Antibody substitutions against a ferredoxin

An isoleucine in a cysteine-rich loop marks the site on this ferredoxin from Bacilli, with acidic residues nearby. The binder is an antibody Fv, numbered sequentially along each chain. All structures and outcomes are computed rather than measured, with changes in binding judged by how a structure prediction model scores each variant's interface.

Target sequence: MAKYTIVDQDTCIACGACGAAAPDIFDYDDEGLAYVVLDENKGLEEVPEYLEDDMEDAYEGCPTDSIKIEDEPFNGDPLKFE

Starting design: VH: QVQLVESGGGVVQPGRSLRLSCASSGFTFSKSMMHWVRQPPGKGLEWVAFIRRNSSKKYYSDSVKGRFTISRDNSKNTVYLQMNSLRAEDTALYYCARNVVLSYSRTLKWYWGQGTLVTVSS VL: EIVLTQSPSSLSASVQDRVTITCRASQVVKYNLAWFQQKPGKAPKLLIYAISNLASGVPSRFRGSGSGTDFTLTISSLQPEDFATYYCQQYGSENFTFGGGTKVDIK

Here is the predicted structure of the unmutated complex.
Amino acid sequence: MAKYTIVDQDTCIACGACGAAAPDIFDYDDEGLAYVVLDENKGLEEVPEYLEDDMEDAYEGCPTDSIKIEDEPFNGDPLKFE
Amino acid sequence: QVQLVESGGGVVQPGRSLRLSCASSGFTFSKSMMHWVRQPPGKGLEWVAFIRRNSSKKYYSDSVKGRFTISRDNSKNTVYLQMNSLRAEDTALYYCARNVVLSYSRTLKWYWGQGTLVTVSS
Amino acid sequence: EIVLTQSPSSLSASVQDRVTITCRASQVVKYNLAWFQQKPGKAPKLLIYAISNLASGVPSRFRGSGSGTDFTLTISSLQPEDFATYYCQQYGSENFTFGGGTKVDIK
């Protein structure tokens, strides 16, 4: 099943956990906020299956629930399904 | 270079109020989250308050909830701590602090000021 | 609010000793546990975040481990510059807490 992921940068506390858990999915911008590297944090690109375990680890480890995962694209809106 | 400079500490009587300021430079303040952390003389660190980039998102330790208010003025690159109903146990060195992930190294860093001393004594 | 209990509260050690400090949480902590070093008169310095990740510029002799409620900071070969007080910290969306500290003194 297709998976899409995005970071809500308004709630991200820049803790560094997601980049440690999933370095091929998450990086940090010049302000230190996490973003999904696959698609410039738009939630538009399917996460490759081989990265899904890393994605889940990052999701579970985010203390602010800023990482979102869904079966449909986010279209740039991390709050689309809330 | 990141700088955090606290001010406004002093000696006050219990029940009185005091306002701390933390002036900052060397980073994009409006996009940063800020903390107050205190350390009573000879004792350990105690987190006090946290303000997110959105000023409506403010968080406090149970020990100060209802008495202290954190705020920020992005036009002055300054975070504040309004301390009301001060008690002897609020006596501490008060640090302003900022956490950030450094993008080039992907590592977490904390920046601290030098602290401002608040003494609550009769 | 999560309470972090460190042990021991103080210890004495010699240069090149292996030092182990523990931090026990009153509730399960996800991945957001950090360790700070503080020398007298100085602001704290981050050593480890997310349980086991070294902060920038921190020597590899520092190691973090643990899960659930039990966490450990290990210094594999104590150096003269490592005599300091160490604090664990948990951090989350609405609160942060520090442990009570462990003072490491020269023997």

1. Heavy-chain T28Y ranks about level with the starting design. In CDR-H1, threonine only grazes target E31, whereas tyrosine packs against it. Heavy-chain K31 already forms a salt bridge with that glutamate, so further contact may add little. The starting sequence remains the working design.

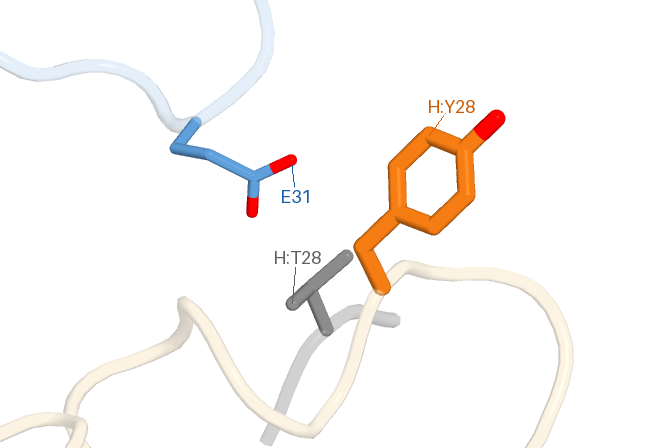
Heavy-chain T28Y beside target E31, with the old side chain gray, the new one orange and target residues blue. Each close-up shows one of several predicted models, with close polar atoms joined by dashes; some don't hold up in repeat predictions, and the text doesn't count them.

2. Heavy-chain R52F gives a predicted gain. The CDR-H2 arginine lies against target T11 and hydrogen bonds to its backbone. Phenylalanine gives up that bond but covers both T11 and I13, and its nonpolar ring plausibly suits the isoleucine better than a charged group does. R52F enters the working design.

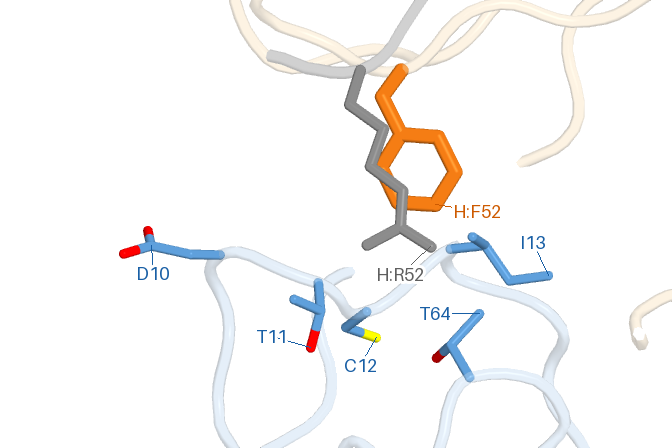
Heavy-chain R52F near target T11 and I13.

3. Heavy-chain N99K/R106I with light-chain Y31N ranks far lower. In the working design's CDR-H3, N99 hydrogen bonds to the backbone of target I13 and A14, and R106 forms a salt bridge with target D27. Light-chain Y31, in CDR-L1, touches target A21. The candidate has no reliable predicted pose. Removing the amide or the charge could be costly, but the substitutions cannot be judged separately, and none is kept.

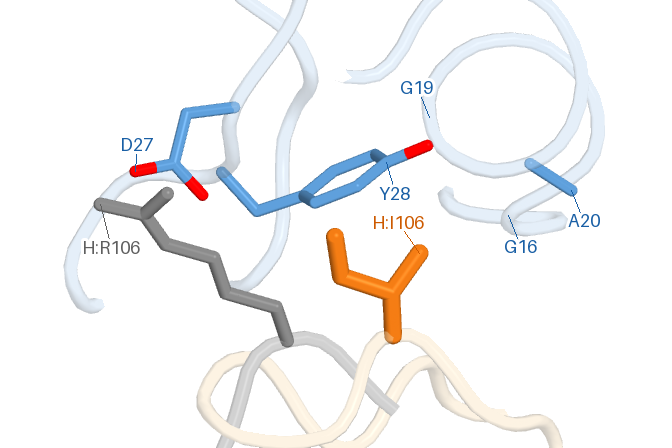
Heavy-chain R106I near target G19, D27 and Y28.

4. Heavy-chain R106K with light-chain Y49F/Y91M is superior by the score. Lysine preserves the salt bridge to target D27 and also lies along G19, P23 and Y28. Light-chain F49, a framework residue, rests on target G16 as tyrosine did. In CDR-L3, the flexible methionine keeps the contact with target C15 and adds I13. Elsewhere, heavy-chain V101 reaches target G16, and heavy-chain Y104 gains a backbone hydrogen bond to target D27. A closer fit may explain the result, though the credit belongs to the set, which is carried forward.

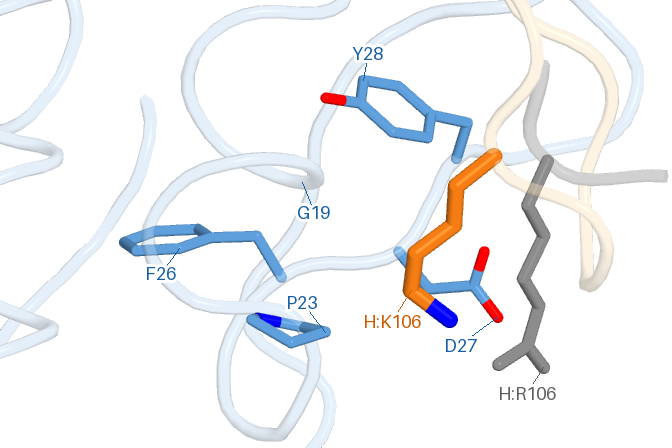
Heavy-chain R106K near target G19, P23, D27 and Y28.

5. Heavy-chain F52S brings a large predicted loss. Phenylalanine spans target D10, T11 and I13 in the working design, and with serine the model cannot place the antibody with confidence. A small polar side chain probably leaves too much of this surface uncovered. F52 stays.

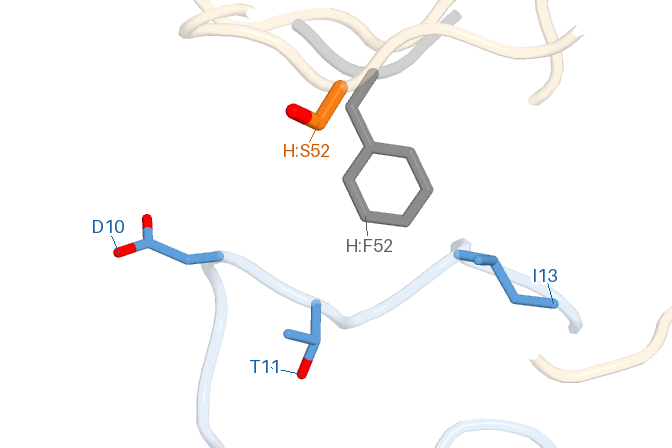
Heavy-chain F52S near target D10, T11 and I13.

6. Heavy-chain M33F leaves the ranking essentially unchanged. The CDR-H1 methionine touches target I13, and phenylalanine extends this to target A14 and L33. However, heavy-chain F52 loses contact with target D10, so the added bulk may simply trade one contact for another. The working design keeps M33.

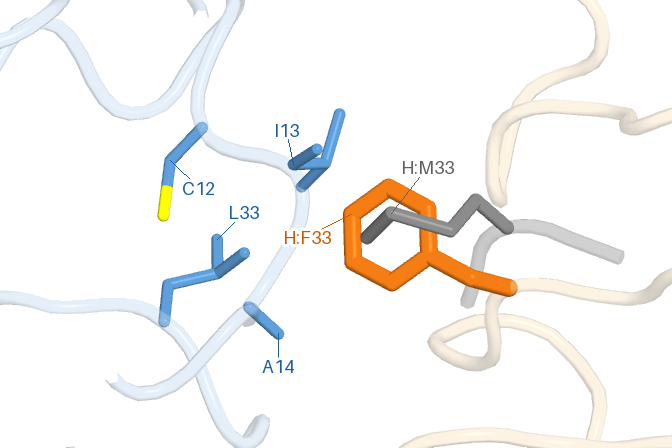
Heavy-chain M33F near target I13, A14 and L33.

7. Heavy-chain F52L/L108R with light-chain M91T is markedly inferior by the score. The original residues cover the cysteine-rich loop: heavy-chain F52 on target D10, T11 and I13, heavy-chain L108 of CDR-H3 on target C15, and light-chain M91 on target I13 and C15. No dependable pose emerges for the candidate. Shrinking side chains while placing a charge by this nonpolar patch may disrupt packing, but no single cause is isolated. The set is dropped.

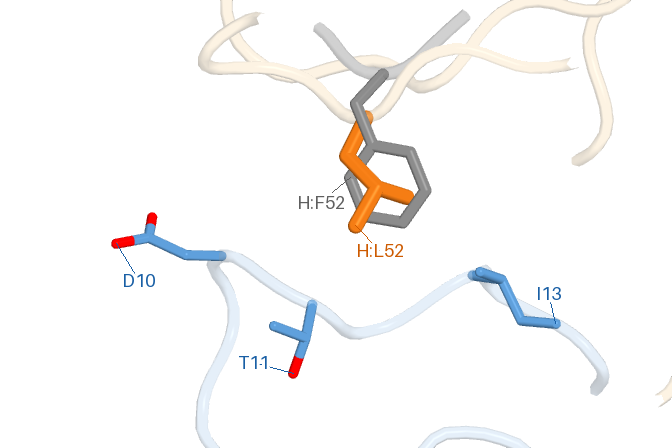
Heavy-chain F52L near target D10, T11 and I13.

8. Light-chain Y31N, now on its own, ranks higher. Tyrosine spreads across target A21, D57 and G61. Asparagine touches only G61, but forms a backbone-to-backbone hydrogen bond with it. The smaller residue may let CDR-L1 settle closer to the glycine, which has no side chain in the way. Y31N joins the working design, and seems an unlikely sole cause of the loss in candidate 3.

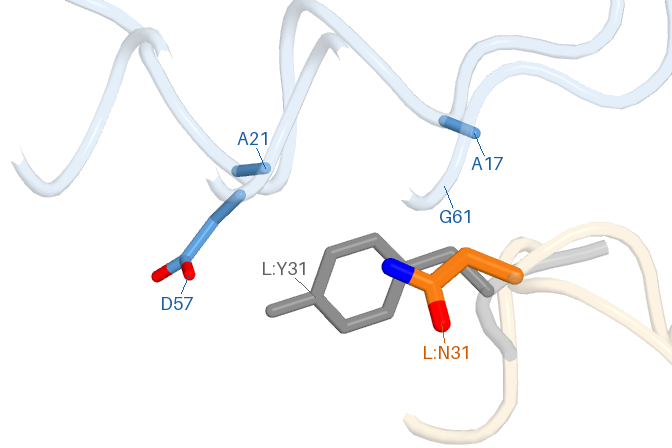
Light-chain Y31N near target A21, D57 and G61.

9. With heavy-chain M33L comes a predicted gain. Methionine here contacts target I13 and A14, and leucine only I13. Light-chain K30 also loses its hydrogen bond to the backbone of target C62, and light-chain M91 leaves target C15. These contacts do not explain the gain, although a compact, branched side chain might fit the isoleucine more neatly. M33L is adopted.

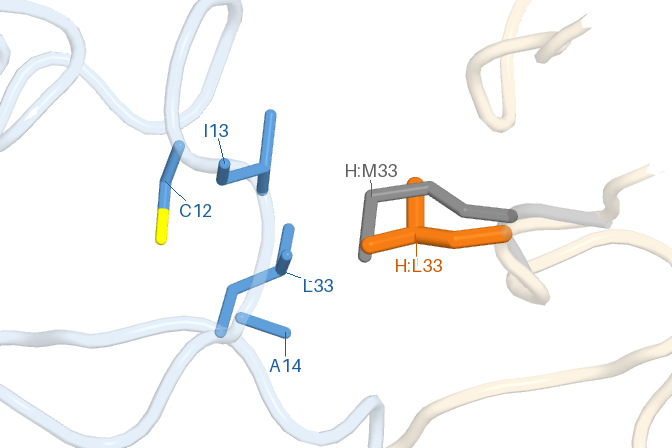
Heavy-chain M33L near target I13 and A14.

10. Heavy-chain V100L/V101F/L108E, all in CDR-H3, falls far below the working design. L100 and E108 turn glancing contacts into packing on target G32 and C15, respectively. F101 keeps target G16 and Y28 and makes a backbone hydrogen bond with G32, but loses A14 and C15. Although other heavy-chain residues gain contacts, hydrogen bonds vanish between heavy-chain N99, S103 and Y104 and target A14, Y28 and D27, respectively. The added bulk may displace the loop, and glutamate may be unwelcome on an acidic target. None is retained.

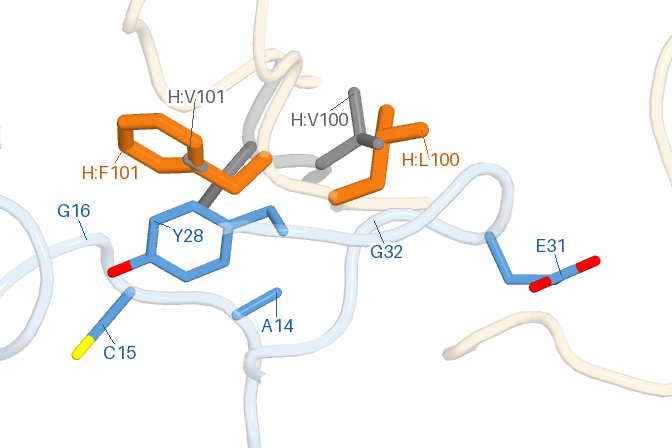
Heavy-chain V100L/V101F near target A14, C15, G16, Y28 and G32.

11. For heavy-chain S103Y with light-chain N31Q/S93Y, the predicted loss is large. In CDR-H3, serine's hydrogen bond to the backbone of target Y28 gives way to a tyrosine that merely brushes the surface. Light-chain Q31 preserves the backbone bond to target G61, Y93 in CDR-L3 adds one to target P63, and K30 regains its bond to target C62. Meanwhile, heavy-chain V101, Y104 and K106 lose contacts with target G16, D27 and G19, respectively. A loosened CDR-H3 may outweigh the new light-chain bonds. The working design is unchanged.

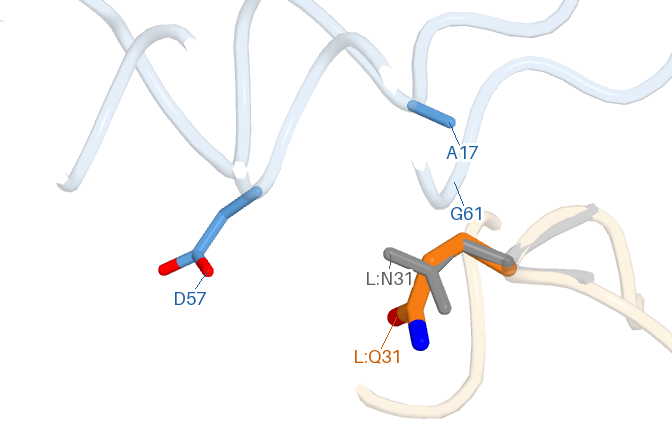
Light-chain N31Q near target A17, D57 and G61.

12. Heavy-chain F52Y with light-chain N31I/F49A ranks much lower. Heavy-chain Y52 hydrogen bonds to the backbone of target T11 but loses I13. Light-chain I31 leaves target G61 for A17, while A49 no longer reaches target G16. Light-chain K30 shifts from target P63 toward E60 and C62, light-chain A50 loses target A17, and heavy-chain K106 loses its bond to target P23. Each substitution gives up a contact, so the blame may be shared. The candidate is set aside.

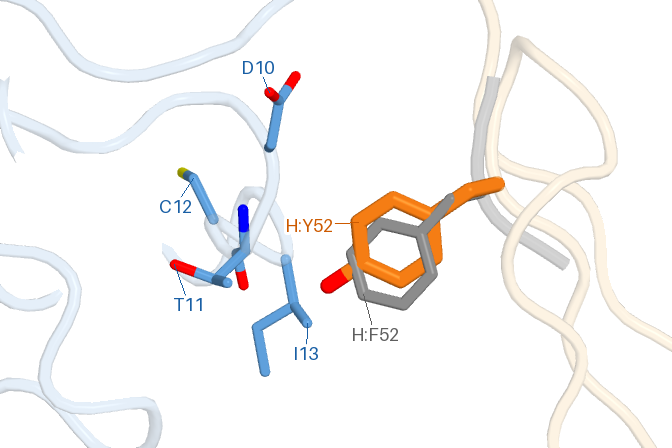
Heavy-chain F52Y near target D10, T11 and I13.

13. Heavy-chain S103A scores about the same as the working design. Alanine cannot make serine's hydrogen bond to the backbone of target Y28, and only skims D27 and Y28. That bond therefore appears dispensable, and its removal alone is unlikely to explain candidate 11. S103 remains.

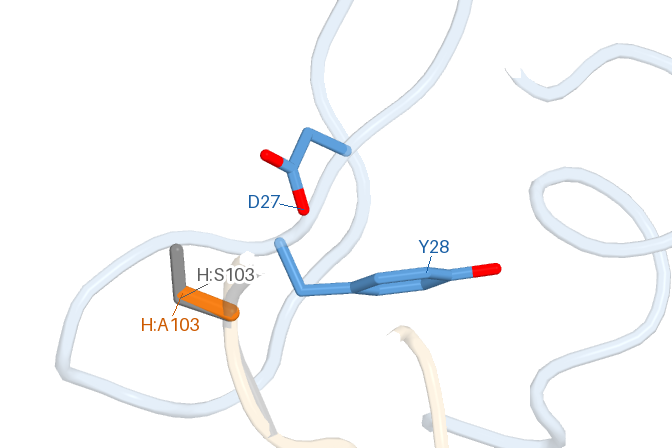
Heavy-chain S103A near target D27 and Y28.

14. Light-chain N31Y, a reversion, is inferior by the score. Tyrosine again covers target A21, D57 and G61, but the backbone bond to G61 disappears. Light-chain K30, M91 and S93 gain contacts with target C62, C15 and T64, respectively, while K30 loses target P63. As in candidate 8, close backbone pairing seems to matter more than broad coverage. N31 is kept.

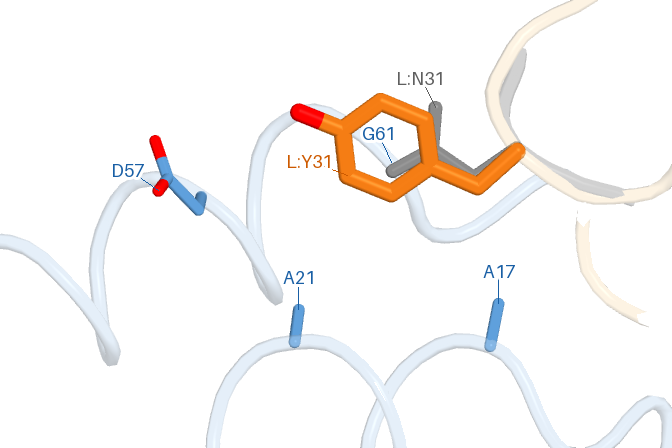
Light-chain N31Y near target A21, D57 and G61.

15. Restoring tyrosine through light-chain F49Y produces a predicted loss. Both rings lie on target G16, and the only other change is a new contact between heavy-chain L33 and target L33. The contacts offer no clear explanation, though the hydroxyl may be costly to bury without a partner. F49 stays, and this comparison suggests it contributes to the gain in candidate 4.

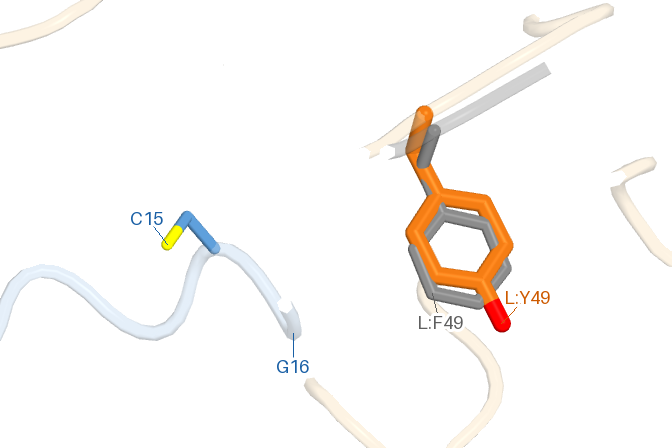
Light-chain F49Y near target C15 and G16.

The best design overall is candidate 9, carrying heavy-chain M33L/R52F/R106K and light-chain Y31N/Y49F/Y91M. It ranks far above the start, and its interface is predicted with confidence.

Final design: VH: QVQLVESGGGVVQPGRSLRLSCASSGFTFSKSLMHWVRQPPGKGLEWVAFIFRNSSKKYYSDSVKGRFTISRDNSKNTVYLQMNSLRAEDTALYYCARNVVLSYSKTLKWYWGQGTLVTVSS VL: EIVLTQSPSSLSASVQDRVTITCRASQVVKNNLAWFQQKPGKAPKLLIFAISNLASGVPSRFRGSGSGTDFTLTISSLQPEDFATYYCQQMGSENFTFGGGTKVDIK

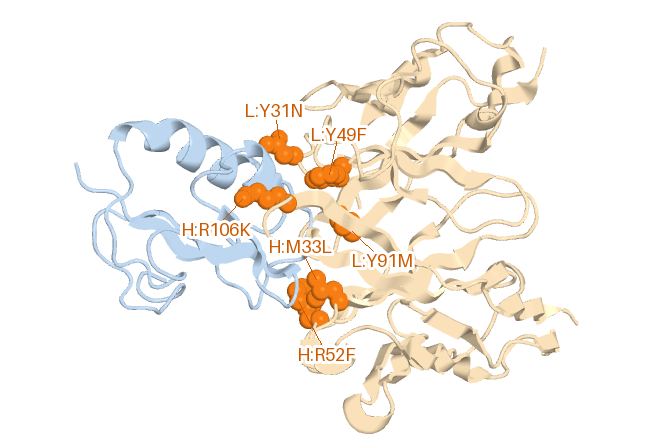
The final complex, with the target pale blue, the binder pale orange and side chains that differ from the start shown as orange spheres.

The predictions favor a nonpolar enclosure for target I13, formed by heavy-chain L33, F50 and F52 with light-chain M91 and F96. Single substitutions support phenylalanine at heavy-chain 52 and leucine at heavy-chain 33. On the light chain, they support phenylalanine at 49, over target G16, and asparagine at 31, where the backbone pairs with target G61.

The favored design also keeps heavy-chain N99 bonded to the backbone of target I13 and A14, and a compact heavy-chain V101 against target A14, C15, G16 and Y28. Positive side chains meet the acidic surroundings: heavy-chain R53 at target D10, heavy-chain K106 at target D27 and light-chain K30 at target D65. None of these residues is tested alone.

The predictions argue against serine at heavy-chain 52 and tyrosine at light-chain 31 or 49. Less directly, they discourage crowding CDR-H3 or replacing heavy-chain L108 with a charged residue near target C15. Extra contact alone does not reliably improve predicted binding, which seems to depend more on a close fit around the target's isoleucine and exposed backbone.